Substitutions in a minibinder against a Rhodobacterales thioesterase

Target thioesterase: MADPTRPFPQPRSPMPERSDQPSPLPFLTHEALRFRDMDPLGHINNSVYATLLEQNRVAFQCEPGGFREAQGQTAVLATLTIDFLREMRWPGTVEVSLGISRIGRSSFDFQQQIVLDGQLIARGRCTQVLIDEGLRSAVPLSEEQKQMLTRWMIDAE

Starting binder: MKLELLEVYKYEDDPEDNAYLRFESEDGNKLGLQITFRPNGSRAITYRLEDEDGELPDPDITAKDGFDALNEYKDEIEEKIKKLQ

Every structure and binding outcome described here is a computational prediction, not a measurement.

1. With the starting binder as the baseline, what follows from changing tyrosine 20 to histidine and tyrosine 47 to proline? Result: The mutant greatly underperforms in silico, with no reliable placement on the target. In the baseline, Tyr20 in strand 2 rests against target Phe8, and Tyr47 in strand 4 shares a backbone hydrogen bond with target Leu80. Proline lacks an amide hydrogen and probably disrupts that strand pairing, although the histidine may contribute.

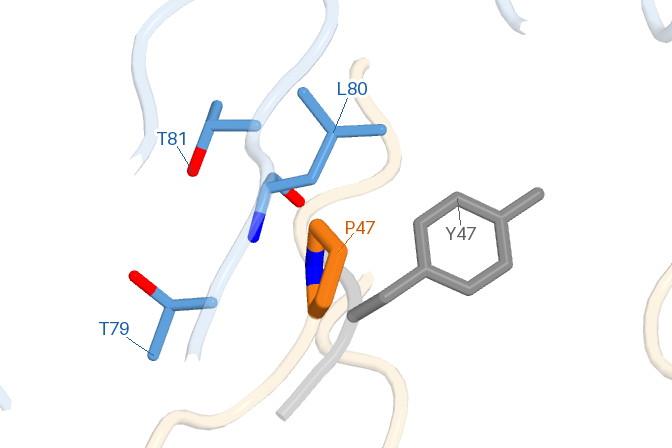
Tyrosine 47 to proline, overlaid on the baseline pose, with the old side chain gray, the new one orange and target Thr79, Leu80 and Thr81 blue. Here and below, any dashes link polar atoms that lie close in one sampled model; only those that persist from model to model count as bonds in the text.

2. How does the binder fare with tyrosine 9 to glutamate, arginine 38 to isoleucine and leucine 56 to phenylalanine? Result: It underperforms the baseline in silico. Strand 1 loses Tyr9's contacts with target Arg6 and Phe8, and strand 3 loses Arg38's salt bridge to target Asp83. The binder's loop residue Phe56 reaches target Val76, Val129 and Ile131, but this hydrophobic packing apparently cannot compensate.

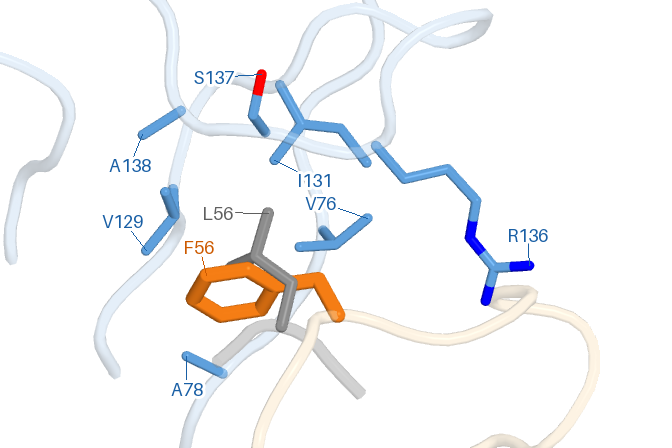
Leucine 56 to phenylalanine, among target Val76, Val129, Ile131 and Arg136.

3. What is the effect of tyrosine 11 to glutamate with arginine 38 to tyrosine? Result: In silico, this pair underperforms. The binder's loop residue Tyr11 lies along target Pro9, Gln10 and Pro11 and hydrogen bonds to the nearby backbone, whereas glutamate finds no lasting partner. Binder Tyr38 gains contacts with target Pro14 and Met15 but gives up the salt bridge to Asp83.

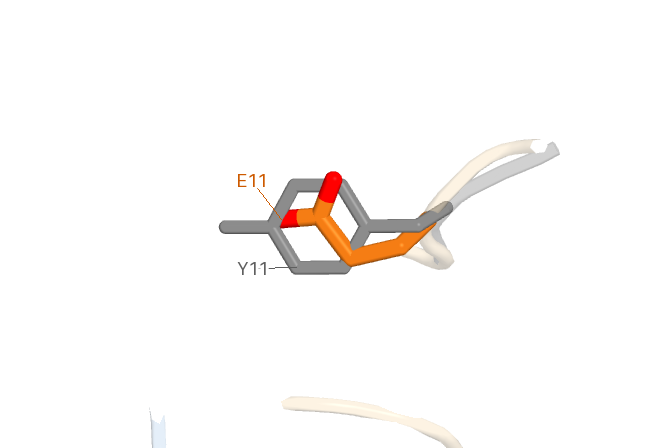
Tyrosine 11 to glutamate, with the old binder overlaid on the new pose and no target residue near enough to draw.

4. What happens when strand 4 takes isoleucine 45 to glutamine and leucine 49 to phenylalanine? Result: The mutant outperforms by a wide margin in silico, and both substitutions enter the baseline. The two positions keep their backbone bonds to target Ile82 and Ala78 and their packing against target Phe84 and Leu77. Elsewhere, binder Arg48 and Glu50 now meet target Pro7, and binder Pro57 meets target Val129. The strand may be seated better, but the local contacts do not explain the gain or show which substitution matters.

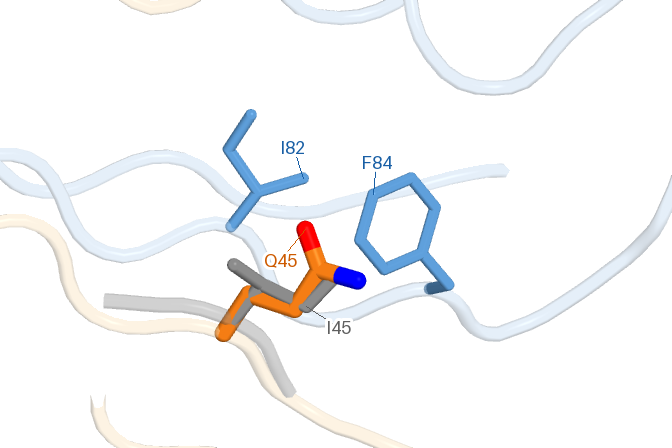
Isoleucine 45 to glutamine, beside target Ile82 and Phe84.

5. In strand 3, what comes of glycine 32 to valine and arginine 38 to asparagine? Result: This mutant underperforms heavily in silico. Short, neutral asparagine cannot keep the salt bridge to target Asp83, and valine loses glycine's faint contact with target Pro7 and Phe8. The binder moves, and its Tyr9 and Tyr11 lose their hydrogen bonds to the backbone of target Phe8.

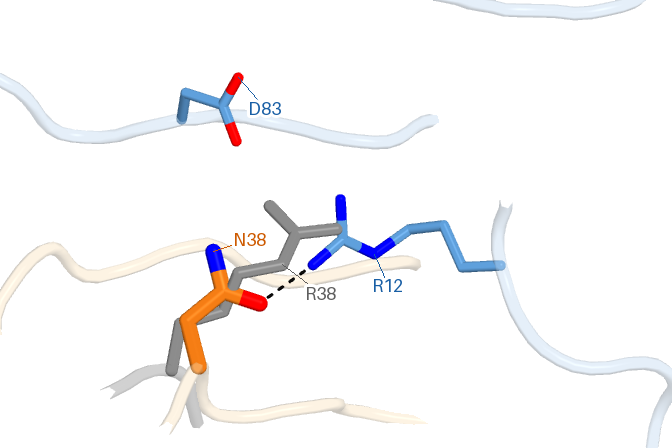
Arginine 38 to asparagine, near target Arg12 and Asp83, with the old binder overlaid on the new pose.

6. How do aspartate 14 to glutamate, arginine 43 to lysine and glutamine 45 to isoleucine compare with the baseline? Result: Together they underperform in silico. Binder loop position 14 still meets target Pro11, and strand 4 positions 43 and 45 still pair with the backbone of target Phe84 and Ile82. The contacts offer no explanation. Since the other substitutions are conservative, the return to isoleucine is a reasonable but unproven suspect.

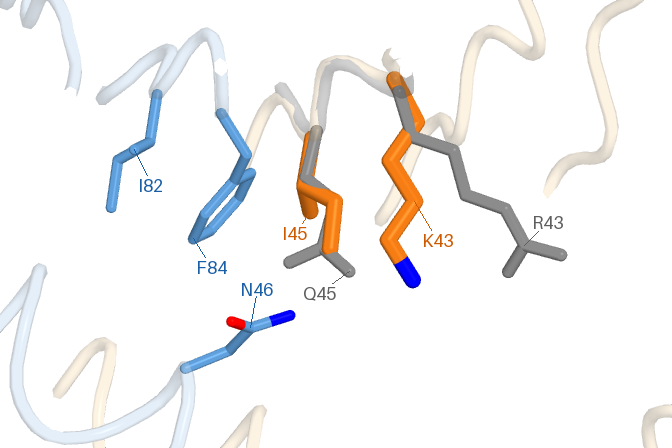
Glutamine 45 to isoleucine and arginine 43 to lysine, with target Asn46, Ile82 and Phe84.

7. What do arginine 43 to methionine and phenylalanine 49 to tyrosine do in strand 4? Result: The mutant underperforms badly in silico. The backbone bonds to target Phe84 and Ala78, at opposite ends of the paired strand, disappear. The binder settles elsewhere, with its Met43 against target Thr81 and its Tyr49 against target Phe8. Either the lost charge or a hydroxyl added beside hydrophobic target Leu77 could have unseated the strand.

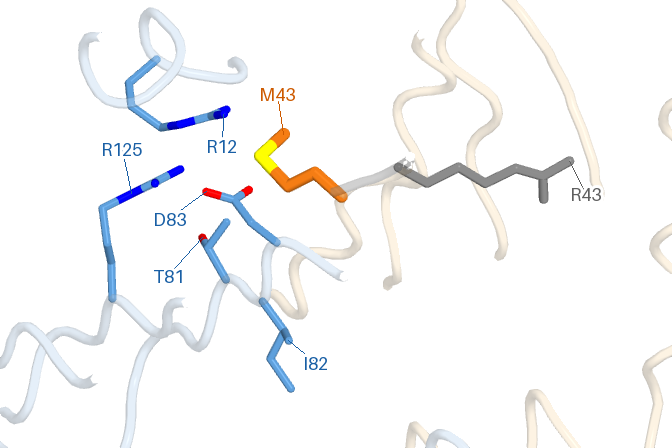
Arginine 43 to methionine, near target Thr81, Ile82 and Asp83.

8. What if the substitutions are glutamate 16 to aspartate, arginine 43 to glutamine and glutamine 45 to isoleucine? Result: The baseline outperforms this mutant in silico. Positions 43 and 45 keep their backbone bonds, but the shorter Asp16 in the binder's loop no longer reaches target Pro14. The binder also changes position, loosening the hold of its Tyr9 and Tyr11 on target Phe8 and Pro9.

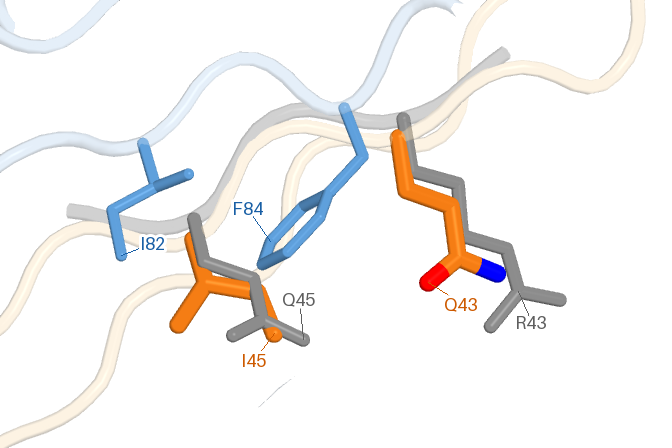
Glutamine 45 to isoleucine and arginine 43 to glutamine, beside target Ile82 and Phe84.

9. Where does a mutant with glycine 32 to lysine, glutamate 50 to tyrosine and phenylalanine 67 to leucine stand? Result: It underperforms severely in silico. In the binder's helix, leucine keeps contact with target Asn46 and Ser47 but misses target Phe84, which the larger ring reaches. Binder Tyr50 in strand 4 loses target Pro7, and binder Lys32 only grazes target Asp3. The pose changes, and hydrogen bonds from the binder's Tyr9 and Tyr11 break.

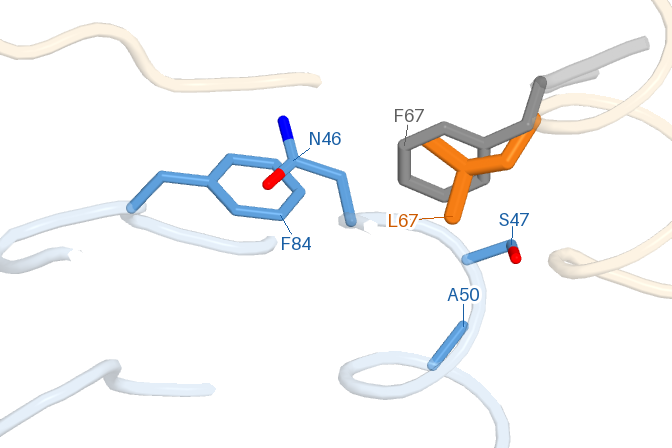
Phenylalanine 67 to leucine, with target Asn46, Ser47, Ala50 and Phe84.

10. How does the design respond to arginine 43 to valine and leucine 56 to serine? Result: In silico it greatly underperforms, and no dependable complex emerges. In the baseline, Arg43 pairs with the backbone of target Phe84, while Leu56 sits loosely by target Ile131 and Ser137. Removing a long charged side chain and a hydrophobic one may weaken both sites, but without a trustworthy pose the cause stays open.

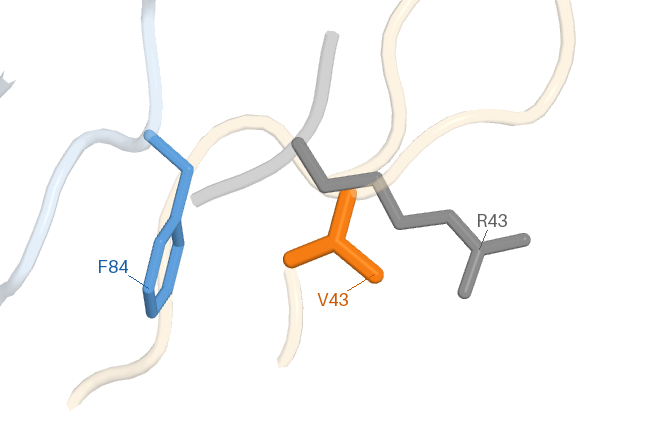
Arginine 43 to valine, overlaid on the baseline pose beside target Phe84.

11. What follows from tyrosine 11 to aspartate and arginine 38 to histidine? Result: The pair underperforms by a large margin in silico. Small Asp11 only brushes target Arg6, replacing tyrosine's broad packing and hydrogen bonding along the target's N-terminal loop. Histidine, mostly neutral, rests against target Met15 instead of pairing with Asp83. The binder is displaced, and its Glu7 loses a salt bridge to target Arg6.

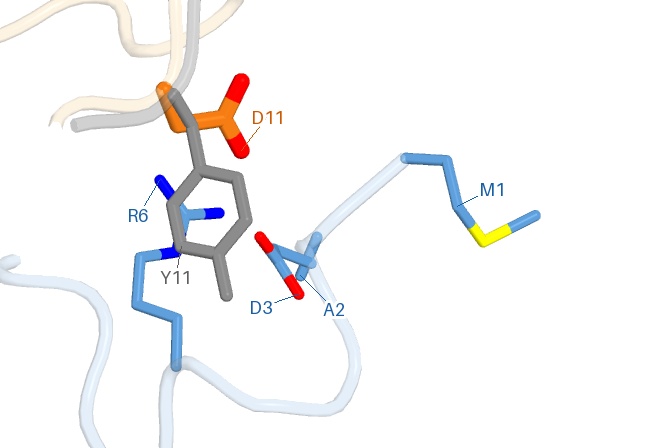
Tyrosine 11 to aspartate, near target Met1, Asp3 and Arg6, with the old binder overlaid on the new pose.

12. What is the combined effect of leucine 33 to valine, serine 42 to threonine and proline 59 to threonine? Result: The mutant outperforms in silico and becomes the baseline. Val33 in strand 3 stays at the fringe of target Phe8, Thr42 in strand 4 adds a light touch on target Leu85, and Thr59 in the following loop loses proline's contact with target Val76. Binder Asp58 gains a salt bridge to target Arg136, while some contacts with target Pro7 and Gln10 lapse. Removing proline may free the loop to form that bridge, though this substitution is not tested alone.

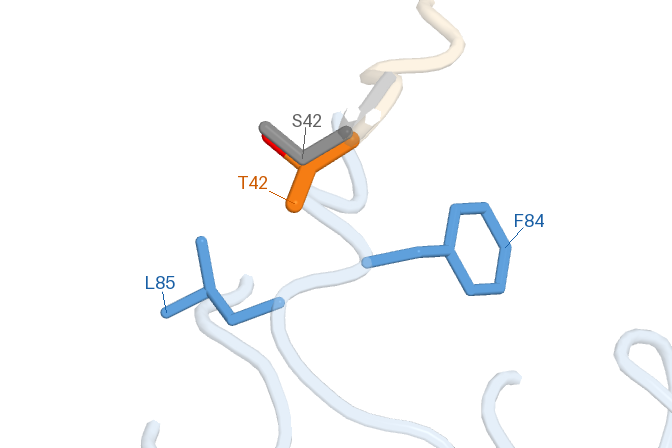
Serine 42 to threonine, beside target Phe84 and Leu85.

13. How does the binder fare with tyrosine 11 to glutamine, tyrosine 20 to tryptophan and aspartate 58 to phenylalanine? Result: It underperforms the baseline in silico. Gln11 gives up the stretch from target Phe8 to Pro11, and the bulkier Trp20 loses target Phe8. Binder Phe58 lies against target Ile131, Arg136 and Ser137 but has no charge to sustain the salt bridge.

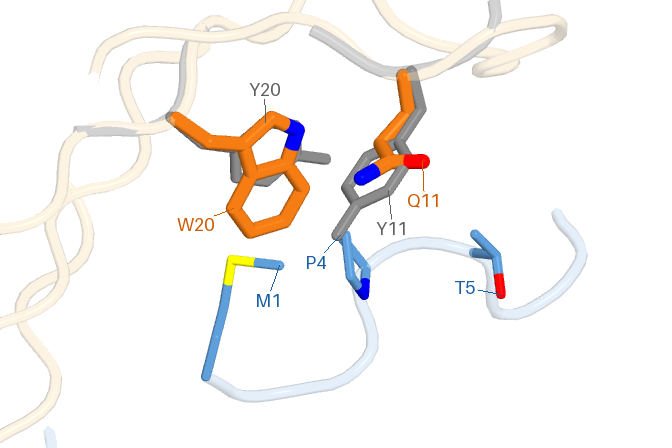
Tyrosine 11 to glutamine and tyrosine 20 to tryptophan, near target Met1, Pro4 and Thr5, with the old binder overlaid on the new pose.

14. What happens with leucine 56 to isoleucine and lysine 64 to alanine? Result: The mutant roughly matches the baseline in silico, and neither substitution is kept. Like leucine, the similarly sized isoleucine only skims target Arg136 and Ser137. Position 64 in the binder's helix has no persistent target contact as either residue, so there is probably little to gain or lose.

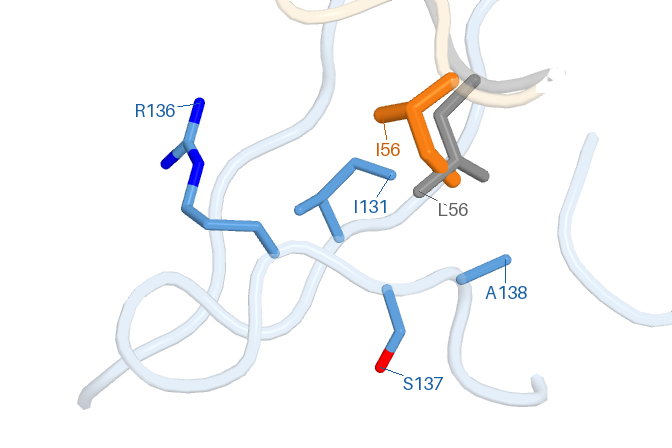
Leucine 56 to isoleucine, with target Ile131, Arg136, Ser137 and Ala138.

15. What comes of glutamate 16 to glutamine, tyrosine 20 to phenylalanine and glutamine 45 to methionine? Result: This combination underperforms in silico. Binder Met45 preserves the contacts with target Ile82 and Phe84, but binder Gln16 and Phe20 lose target Pro14 and Phe8, respectively. The glutamate's charge and the tyrosine's hydroxyl may help position the target loop, although a cost from methionine cannot be excluded.

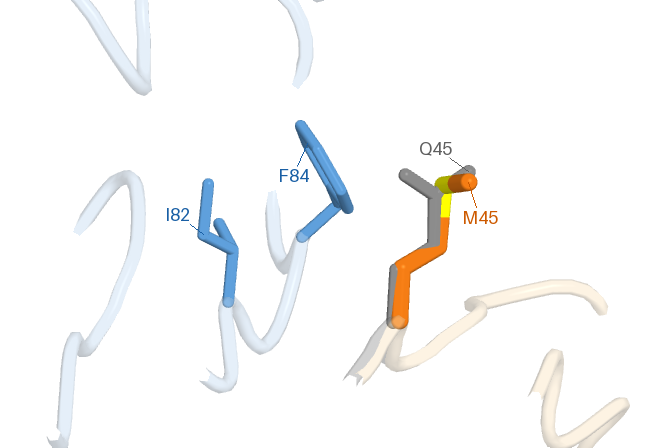
Glutamine 45 to methionine, beside target Ile82 and Phe84.

16. What do threonine 42 to serine and tyrosine 47 to phenylalanine do in strand 4? Result: In silico the mutant outperforms the baseline and replaces it. Ser42, the starting residue, gives up the light touch on target Leu85, and Phe47 keeps the backbone bond to target Leu80. Binder Tyr11 gains hydrogen bonds to target Arg6 and Gln10, and binder Lys30 meets target Pro7. A ring without a hydroxyl may suit the surroundings of target Leu80, but the gains lie away from both substitutions and cannot be assigned to either.

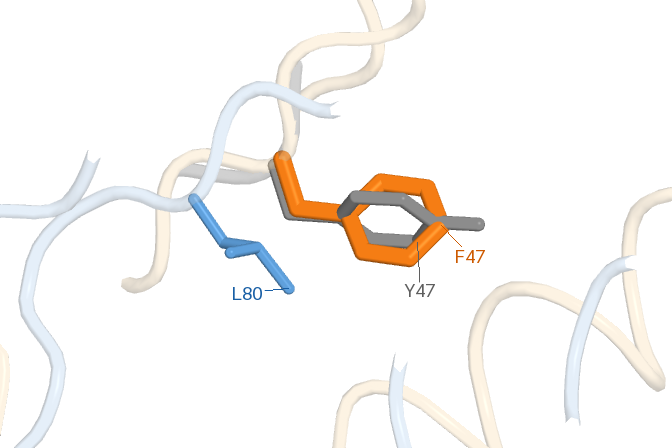
Tyrosine 47 to phenylalanine, beside target Leu80.

17. How does the design respond to arginine 38 to glutamate and serine 42 to glycine? Result: It underperforms sharply in silico. Neither new residue keeps a target contact, and the binder's Tyr9 and Tyr11 lose hydrogen bonds to the target loop. Reversing the charge probably turns attraction to target Asp83 into repulsion, while flexible glycine may loosen the start of strand 4.

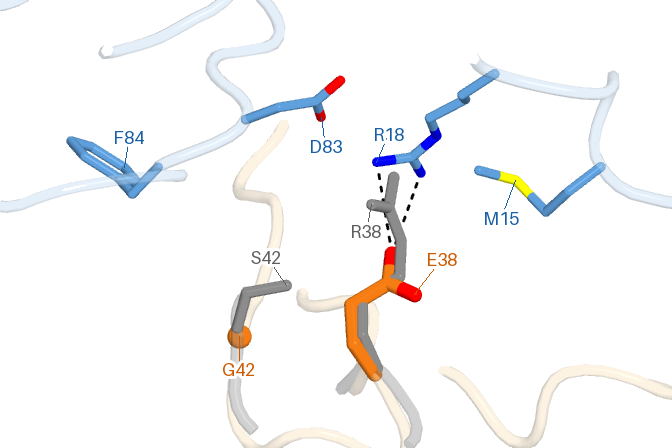
Arginine 38 to glutamate and serine 42 to glycine, with target Met15, Arg18, Asp83 and Phe84.

18. What is the effect of glutamine 34 to glutamate with aspartate 58 to valine? Result: The mutant underperforms in silico. Glutamate in strand 3 loses glutamine's packing against target Phe8, perhaps because a charge is poorly tolerated beside that ring. Valine loses the salt bridge to target Arg136 and the contacts with target Val76 and Ile131. The binder moves, and its Glu7, Tyr9 and Tyr11 lose contacts with target Arg6.

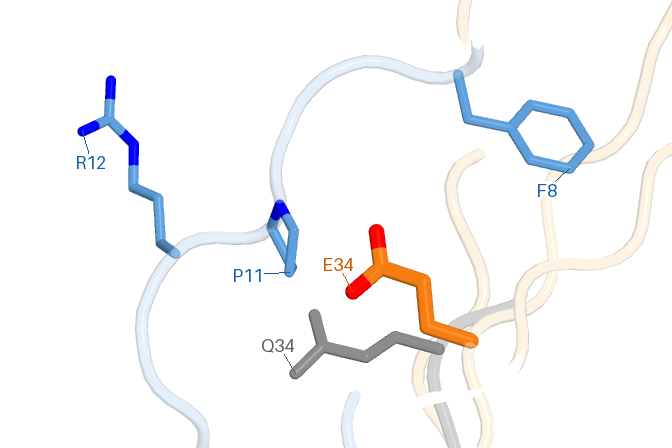
Glutamine 34 to glutamate, near target Phe8, Pro11 and Arg12.

The best design overall is mutant 16, which far outperforms the starting binder in silico and has a confidently predicted interface. It carries leucine 33 to valine, isoleucine 45 to glutamine, tyrosine 47 to phenylalanine, leucine 49 to phenylalanine and proline 59 to threonine.

Final binder: MKLELLEVYKYEDDPEDNAYLRFESEDGNKLGVQITFRPNGSRAQTFRFEDEDGELPDTDITAKDGFDALNEYKDEIEEKIKKLQ

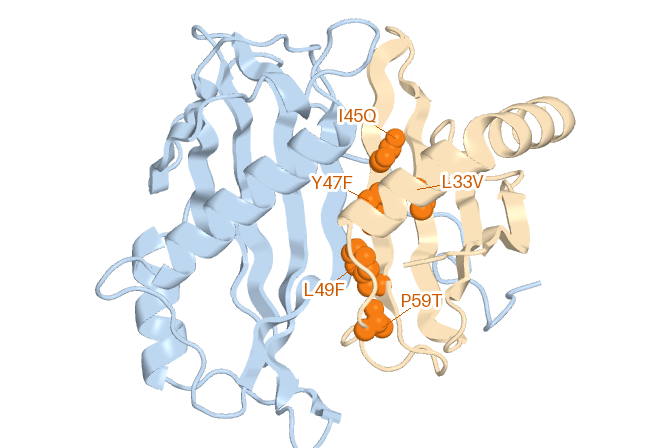
The whole final complex, with the target pale blue, the binder pale orange and side chains that differ from the start as orange spheres.

For this target, the predictions favor a binder whose strand 4 pairs, through positions 43, 45, 47 and 49, with the backbone of target Phe84, Ile82, Leu80 and Ala78. The preferred combination is long, charged Arg43, polar Gln45 and aromatic Phe47 and Phe49, with binder Phe67 reaching from the helix to target Phe84. Complementary charges flank the strand: binder Arg38 for target Asp83, and binder Asp58 for target Arg136.

Along the target's proline-rich N-terminal loop, the predictions favor binder tyrosines at 9 and 11, which can both pack and hydrogen bond. Binder Tyr20 and Gln34 cover target Phe8, while binder Glu7 and Glu16 meet target Arg6 and Pro14. Every mutant combines substitutions, so these preferences are inferences. With that caution, the predictions argue against proline in the paired strand, replacing binder Arg38 or Arg43, exchanging the loop-binding tyrosines for acidic or smaller polar residues, adding bulk at binder Gly32, and trading a salt bridge for hydrophobic contact.